Scientist: The target is a bacterial DUF308 domain-containing protein, with this sequence: MTTPPRVAWLKSYYAIRAAFSVVWVTAVLTLSDMPAVLHLLLLLYPLWDAGANAVDAHRNGGFARNPSQALNTAVSIAMAIAVALTLRHSLNAVLAAYGVWATLTGVLQLATGVRRRKISNGQWPMILSGAQSTVAGLMFFKQAHAPEVPDMSVIAYYSAFGAVYFLISALWLTVAEARTRD

The starting design is a 73-residue minibinder: SRRRRRERRILRRIIKRMIRIFKIIARILKRKYRKAKKKKGKGSSKKAERLSVEIFFVTAIIKLLKKLLKMVD

Here is the predicted structure of the unmutated complex.
């Protein structure tokens, strides 16, 4: 029995997203003292997320058949616009936008993971990732309203956890696939 | 089959290596947390708060990986 094309795509998809996250995190942590580069990196992340969700949807029958990817694409585009606008004001405003985005997507992902746990196994990485995104988003929002200029490396540390969750998700699919062949 | 046993050994090895790596990370974070708690100041207190959240989620990742290791068995 061979690996279904959808499962093979998901393993590659998660690996590619993890690789991007590692590069992005490294760039933020090493180049963040160059304002132009930092601003580009802060815009790049939601644009990448929008593109990745759109490609995933396209490979699986388009947005009409993939409403979750359509929603994620739209939210990520809106986030890119929000980042572009808030960069004109302050890094506090950008961190607040990231806080709202992380909280919203975290709650949605947590709710989805919990609901799907009743239907299928293997949703635990999604649940943990959603919980962490929600907590991180609330912490970003709180820090954004503090009087000091935020250290934007907190987003990089959070994104590193995202990379770990993508890798664990790929590994979880591999283990589940092996058990199905048994 | 022989292929299935080999795949299980490889997966178990990978998961165990990941658990070891995250245990090292947790130890480093706990050391940084203890240093931040000993120093006084609002900046040090904020750092300790962030570290405690990071330690919590790294510990949760280790638990998730241990659950995954049991699934391979």
């Amino acid at each position: 029995m061979t690996t279904p094309p959808r499962v093979a795509w998901l393993k590659s998809y998660y690996a590619i997203r993890a690789a991007f996250s590692v590069v992005w995190v490294t760039a933020v942590l090493t180049l963040s003292d160059m304002p132009a580069v930092l601003h580009l990196l802060l815009l790049l992340y939601p644009l990448w997320d929008a593109g990745a969700n759109a490609v995933d949807a396209h490979r699986n029958g388009g947005f009409a058949r993939n409403p979750s990817q359509a929603l994620n694409t739209a939210v990520s585009i809106a986030m890119a616009i929000a980042v572009a606008l808030t960069l004109r004001h302050s890094l506090n405003a950008v961190l607040a936008a990231y806080g709202v985005w992380a909280t919203l997507t975290g709650v949605l992902q947590l709710a989805t993971g919990v609901r799907r746990r009743k239907i299928s196994n293997g949703q635990w990485p999604m649940i943990l990732s959603g919980a962490q995104s929600t907590v991180a988003g609330l912490m970003f929002f709180k820090q954004a309203h503090a009087p000091e200029v935020p250290d934007m490396s907190v987003i990089a540390y959070y994104s590193a956890f995202g990379a770990v969750y993508f890798l664990i998700s790929a590994l979880w699919l591999t283990v589940a696939e092996a058990r199905t062949r048994d | 089959s022989r292929r299935r046993r080999r795949e299980r050994r490889i997966l178990r090895r990978i998961i165990k290596r990941m658990i070891r790596i995250f245990k090292i990370i947790a130890r480093i974070l706990k050391r940084k947390y203890r240093k931040a708690k000993k120093k006084k100041g609002k900046g040090s207190s904020k750092k300790a708060e962030r570290l405690s959240v990071e330690i919590f989620f790294v510990t949760a990742i280790i638990k998730l990986l241990k659950k995954l290791l049991k699934m391979v068995d």

Where do the two meet?

Colleague: On a helical, largely hydrophobic face of the target. The binder's second helix lies across target residues including Leu128, Val135, Phe161, Ile168 and Trp172. Its first helix covers the target's Leu171 and reaches a charged edge at Arg181 and Asp182. Every residue numbered above 73 belongs to the target. All structures and binding effects here are computed predictions rather than laboratory measurements.

Scientist: In the second helix, binder Arg50 rests on target Met139, and Glu54 on Phe161. How does Arg50Gln/Glu54Met affect the thermodynamic favourability of binding?

Colleague: It is predicted to go up, so this variant becomes the parent sequence, the one that receives further mutations. Both new residues keep the same partners. Methionine probably suits an aromatic ring better than a carboxylate does, and glutamine removes a charge beside Met139, but their contributions cannot be separated.

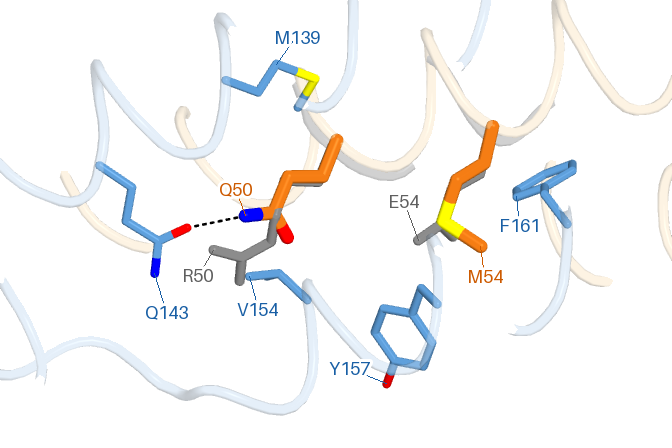
Arg50Gln/Glu54Met near target Met139, Gln143, Tyr157 and Phe161, with old side chains gray, new ones orange and target residues blue. The close-ups each come from a single predicted structure, whose polar contacts are dashed; a bond that most other predictions lack is treated as absent in the text.

Scientist: Ile15, in the binder's first helix, sits against Leu171. Relative to the parent sequence, is Ile15Arg a tighter or a looser binder?

Colleague: Much looser, by prediction, and it is dropped. The variant has no reliable placement on the target. A likely cause is the cost of burying a charge against leucine.

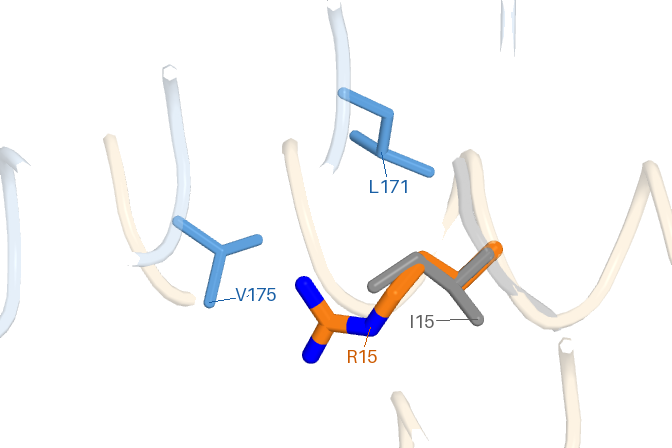
Ile15Arg beside target Leu171 and Val175.

Scientist: Binder Ile14 has no steady target contact, while Lys67 lies along Trp124. Is Ile14Gln/Lys67Leu an improvement over the parent sequence?

Colleague: No, it is a predicted step backward, and the parent stays. Leu67 only grazes Trp172, and binder Leu64 loses that tryptophan, although Met54 gains Tyr158. Lysine's long chain may cover Trp124 better than leucine can. Gln14 still has no target partner, but could disturb the binder's own packing.

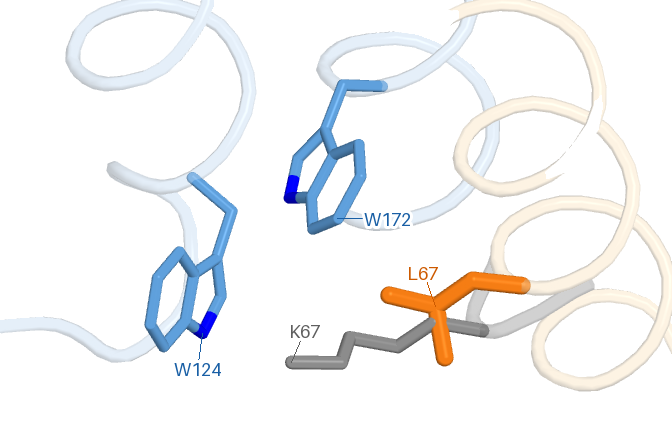
Lys67Leu with target Trp124 and Trp172.

Scientist: Binder Arg4 leans on Arg181 and hydrogen-bonds to its backbone, and Val58 touches Phe161. How would you describe the impact of Arg4Asn/Val58Lys on binding?

Colleague: Negative, the predictions suggest, so neither is kept. The bound arrangement becomes uncertain. Asparagine may be too short to reach Arg181, and lysine brings a charge to an aromatic patch; either could be responsible.

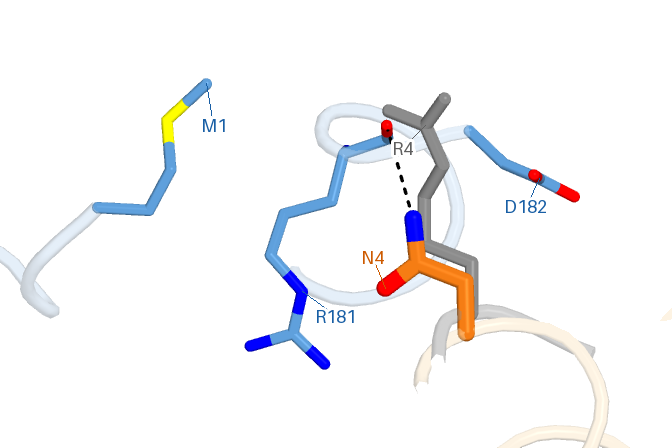
Arg4Asn near target Arg181 and Asp182.

Scientist: Arg4Asp/Ile15Trp changes the binder residues that meet Arg181 and Leu171. Does it represent an improvement in binding?

Colleague: No, a large computed regression, and it is set aside. No dependable complex emerges. Aspartate might be repelled by target Asp182, and tryptophan may be too bulky for the space isoleucine fills.

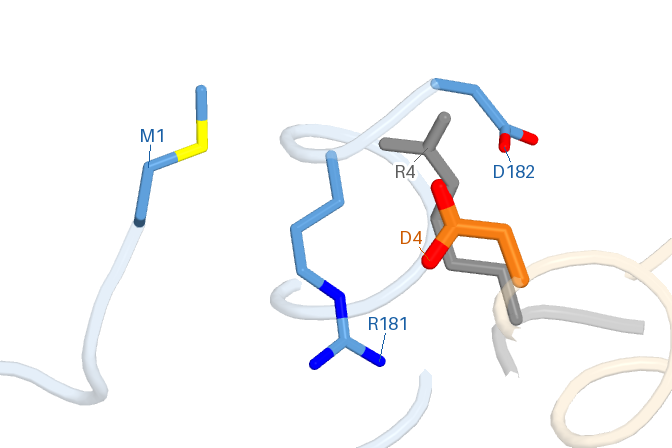
Arg4Asp near target Arg181 and Asp182.

Scientist: Binder Leu68 nestles among Leu171, Trp172 and Val175, and Val72 also touches Val175. Verdict on Leu68Glu/Val72Ala?

Colleague: Detrimental in the prediction, so the parent stands. The new contacts cannot be assigned with confidence. Plausibly, glutamate puts a charge in a greasy hollow while alanine gives up nearby packing.

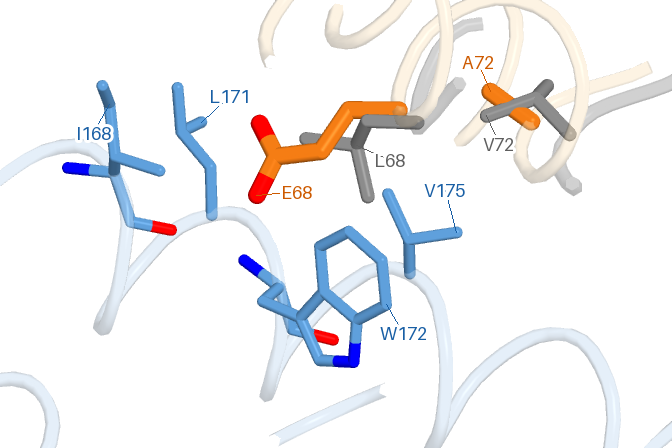
Leu68Glu/Val72Ala with target Ile168, Leu171, Trp172 and Val175.

Scientist: Binder Glu49 forms a salt bridge with Lys142. What does Glu49Ser do to the favourability of binding?

Colleague: It is predicted to be essentially unaffected, and Glu49 stays. Serine finds no lasting partner, and binder Val53 and Met54 lose touch with Val135 and Phe161, respectively. The bridge may be worth little because water competes for both charges.

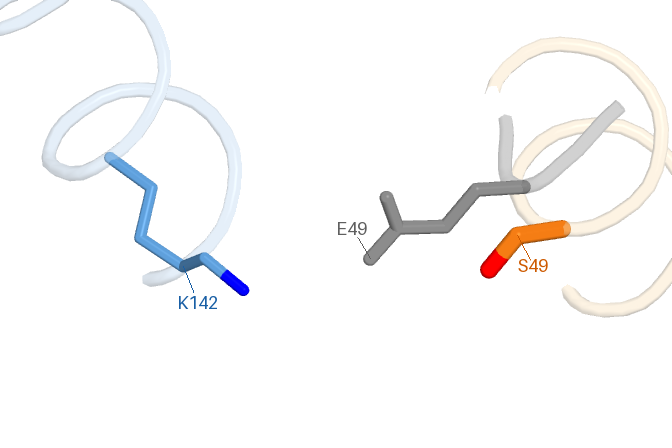
Glu49Ser beside target Lys142.

Scientist: In the first helix, Arg3 makes no consistent target contact and Arg8 pairs with Asp182. Is Arg3Tyr/Arg8Lys tighter or looser than the parent sequence?

Colleague: Neither; modelled affinity about matches the parent, which is retained. Tyr3 does not engage the target either, and Lys8 preserves the salt bridge, suggesting that either positive side chain can serve there.

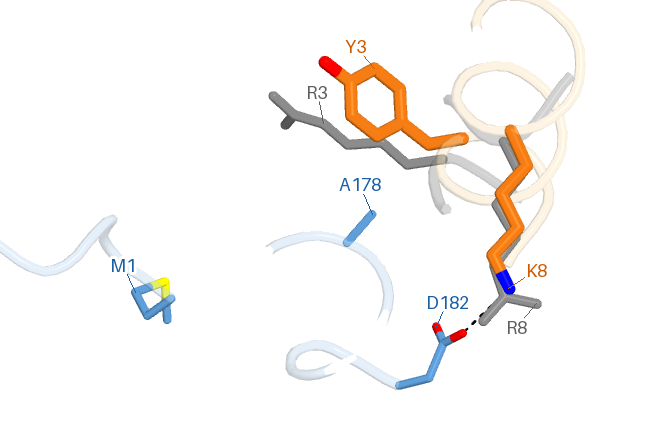
Arg3Tyr/Arg8Lys with target Met1, Ala178 and Asp182.

Scientist: Binder Ile61 fits against Phe161, Val164 and Tyr165. Is Ile61Val an improvement over the parent sequence?

Colleague: No, predicted binding is on par, so isoleucine remains. Valine keeps Val164 and Tyr165 but loses Phe161, and binder Arg4, Val53 and Met54 also shed some packing. A slightly smaller branched hydrophobe apparently fills enough of this site.

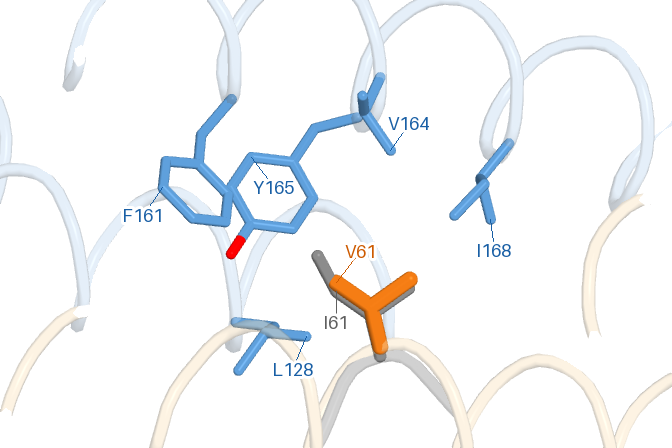
Ile61Val among target Phe161, Val164 and Tyr165.

Scientist: Binder Phe57 is surrounded by Leu128, Ala131, Gln132 and Val135, and Leu68 by Leu171, Trp172 and Val175. What is the impact of Phe57Trp/Leu68Phe?

Colleague: Strongly negative, as computed, and both are discarded. The binder's position is no longer well defined. Both mutations enlarge side chains at closely packed sites, so crowding is plausible, though neither can be singled out.

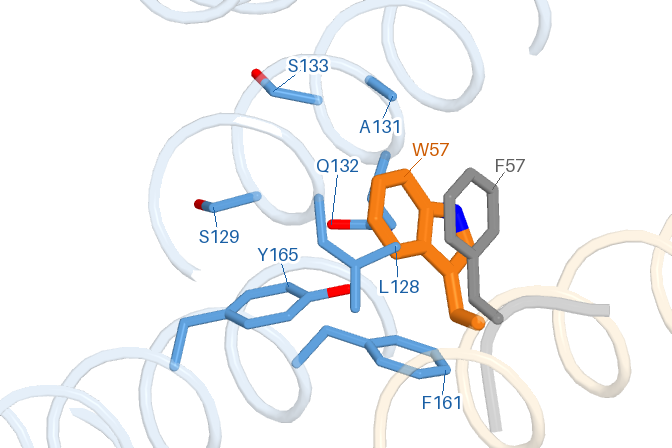
Phe57Trp, laid onto the earlier design's pose, near target Leu128, Ala131, Gln132 and Tyr165.

Scientist: Does Leu68Ile alone, at that same site by Leu171, Trp172 and Val175, represent an improvement?

Colleague: No, a predicted regression, so leucine stays. This variant also lacks a trustworthy bound structure. Isoleucine matches leucine in size and is similarly hydrophobic, but branches nearer the backbone, which suggests that shape matters here.

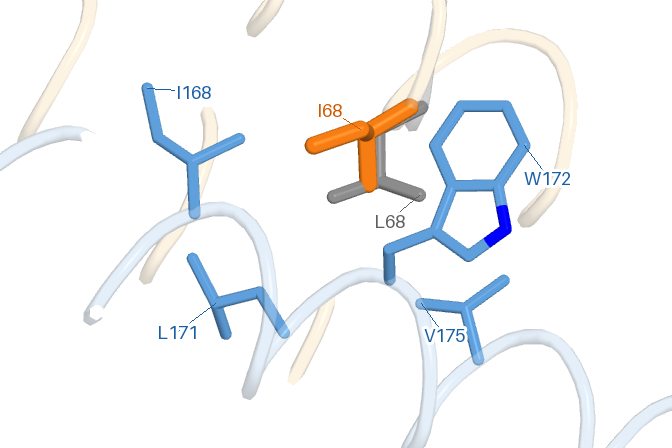
Leu68Ile with target Ile168, Leu171, Trp172 and Val175.

Scientist: Near the end of the second helix, Met71 touches Trp172, Val175 and Arg179. Verdict on Met71Glu?

Colleague: Highly beneficial in the prediction, and this becomes the parent sequence. Glu71 gives up methionine's packing but forms a salt bridge with Arg179, alongside a backbone hydrogen bond to it. Binder Arg4 stops leaning on Arg181. Pairing with the arginine's positive charge probably outweighs those losses.

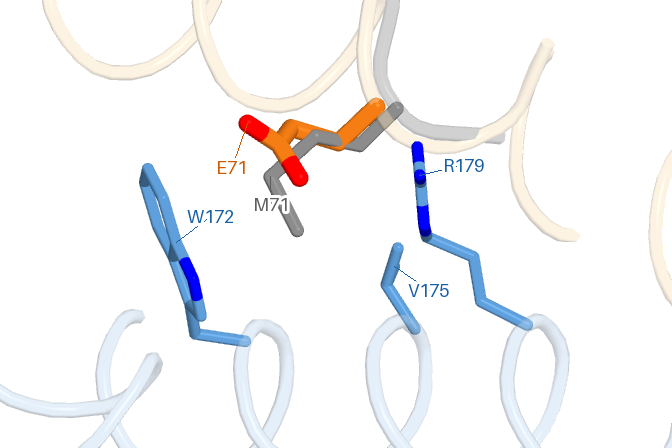
Met71Glu with target Trp172, Val175 and Arg179.

Scientist: In this parent, binder Met54 spans Tyr157 and Phe161. How is the favourability of binding affected by Met54Val?

Colleague: It is computed to go down, so methionine is kept. Valine reaches only Phe161, and the salt bridge from binder Lys46 to Glu148 disappears. A long, flexible side chain seems better able to cover both rings.

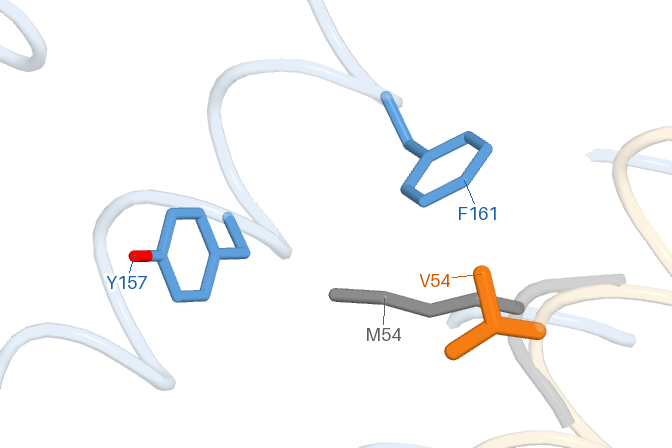
Met54Val beside target Tyr157 and Phe161.

Scientist: Glu71Lys replaces the binder's salt-bridge partner for Arg179. Is that variant tighter or looser than the parent sequence?

Colleague: Far looser, by prediction, and Glu71 stays. Lysine retains the backbone hydrogen bond and rests on Trp172, but the bridge is gone and like charges now sit together. Since glutamate outperforms both methionine and lysine, its negative charge is the likely advantage.

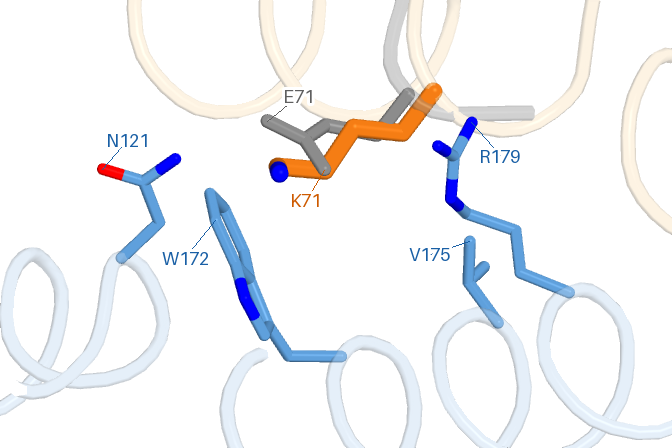
Glu71Lys with target Trp172, Val175 and Arg179.

Scientist: Binder Leu64 sits between Trp124, Pro125, Ile168 and Trp172. Is Leu64Phe an improvement over the parent sequence?

Colleague: No, it is a big step backward in predicted binding, and is not kept. Phenylalanine touches the same residues, but binder Leu65 loses Ile168 and Lys67 loses both tryptophans, while Ile61 picks up Ile168. The larger ring may prop its neighbours away from the target.

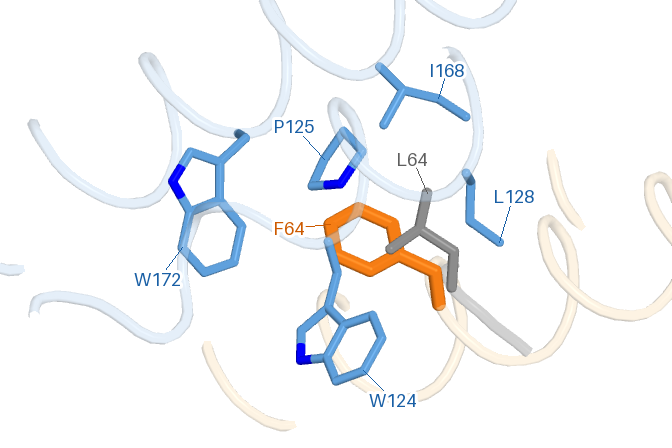
Leu64Phe among target Trp124, Pro125, Ile168 and Trp172.

Scientist: Binder Arg8 pairs with Asp182, and Phe57 occupies the patch from Leu128 to Val135. How would you describe the impact of Arg8Lys/Phe57Leu?

Colleague: Strongly negative, the predictions indicate, so the parent is unchanged. Lys8 keeps its bridge. Leu57 holds Gln132 but trades Leu128, Ala131 and Val135 for Tyr158 and Phe161. Binder Ala60 loses Leu128 and Leu64 loses Pro125, though Gln50 gains a hydrogen bond to Gln143 and Val53 meets Tyr158. Arg8Lys is tolerated in the earlier pair, making loss of the ring the likelier cause, although no variant isolates it.

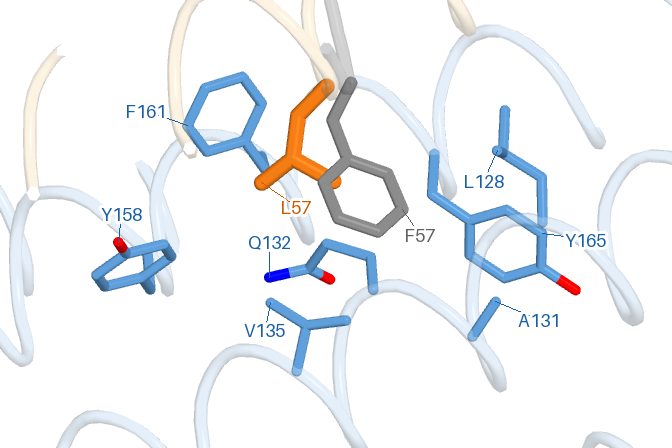
Phe57Leu with target Leu128, Ala131, Gln132, Val135, Tyr158 and Phe161.

Scientist: Leu68Trp/Glu71Asp alters the binder's leucine by Leu171, Trp172 and Val175, and its glutamate at Arg179. Does it represent an improvement?

Colleague: No, a severe predicted regression, and neither is carried forward. There is no convincing docked structure to inspect. Tryptophan may overfill the leucine site, and aspartate, though still negative, may be too short to pair well.

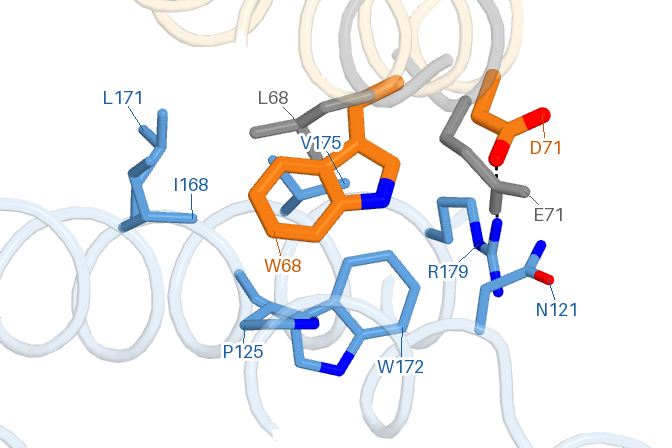
Leu68Trp/Glu71Asp with target Leu171, Trp172, Val175 and Arg179.

Scientist: Binder Lys46 forms a salt bridge with Glu148 in a target loop, and Val58 touches Phe161. Verdict on Lys46Arg/Val58Thr?

Colleague: Beneficial, as computed, and it becomes the parent sequence. Arg46 lies against Gln143 instead of bridging to Glu148, while Thr58 only brushes Phe161. These contacts do not readily explain the gain, and neither mutation can take the credit alone. Threonine is uncharged and close to valine in size, so it may fit where lysine would not.

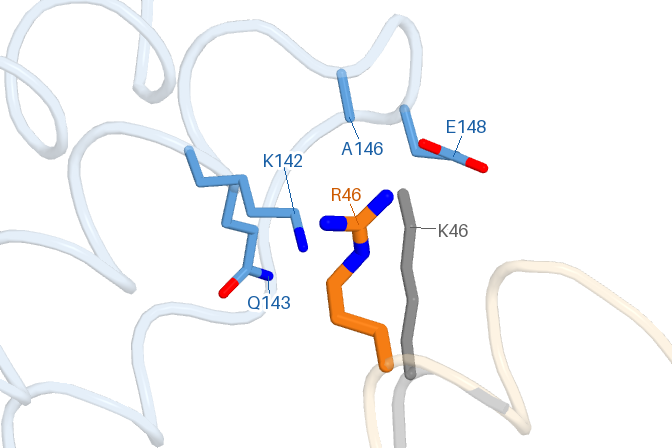
Lys46Arg near target Lys142, Gln143, Ala146 and Glu148.

Scientist: Which design comes out best overall?

Colleague: The one carrying Lys46Arg/Arg50Gln/Glu54Met/Val58Thr/Met71Glu. It is predicted to bind far better than the starting design, with a confidently modelled interface. Its sequence is: SRRRRRERRILRRIIKRMIRIFKIIARILKRKYRKAKKKKGKGSSRKAEQLSVMIFFTTAIIKLLKKLLKEVD

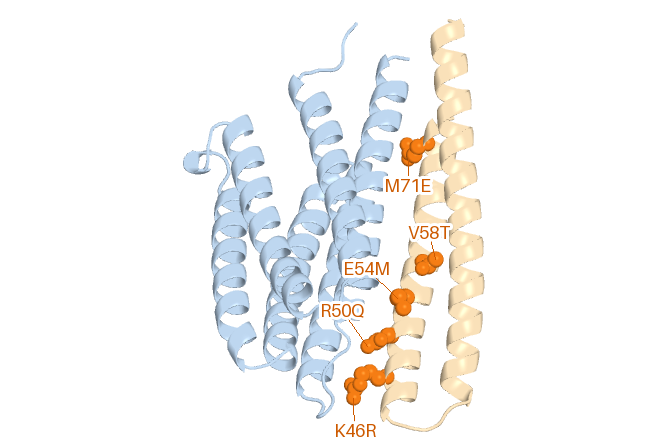
The whole final complex, with the target pale blue, the binder pale orange and side chains that differ from the start as orange spheres.

Scientist: So what does this target want from a binder?

Colleague: The predictions favour a closely fitted hydrophobic stripe along the binder's second helix: phenylalanine at 57 against Leu128 and Val135, leucine at 64 between Trp124 and Trp172, and leucine at 68 against Leu171 and Val175. Methionine at 54 reaches both Tyr157 and Phe161, position 61 accepts isoleucine or valine, and isoleucine at 15 covers Leu171 from the first helix.

Around that stripe they favour polar residues, above all glutamate at 71 opposite Arg179. Gln50, Arg46 and Thr58 belong to the best design, but each arrives as half of a pair. The salt bridge from binder position 49 appears dispensable, and position 8 seems to take arginine or lysine.

They argue against a positive charge at 15 or 71, a larger ring in place of Leu64, a short branched residue at 54, and even altered branching at 68. With less certainty, since the mutations come in pairs, they also discourage resizing Phe57, placing charge at 58 or 68, adding bulk at 15 or 68, and replacing Arg4 or Lys67.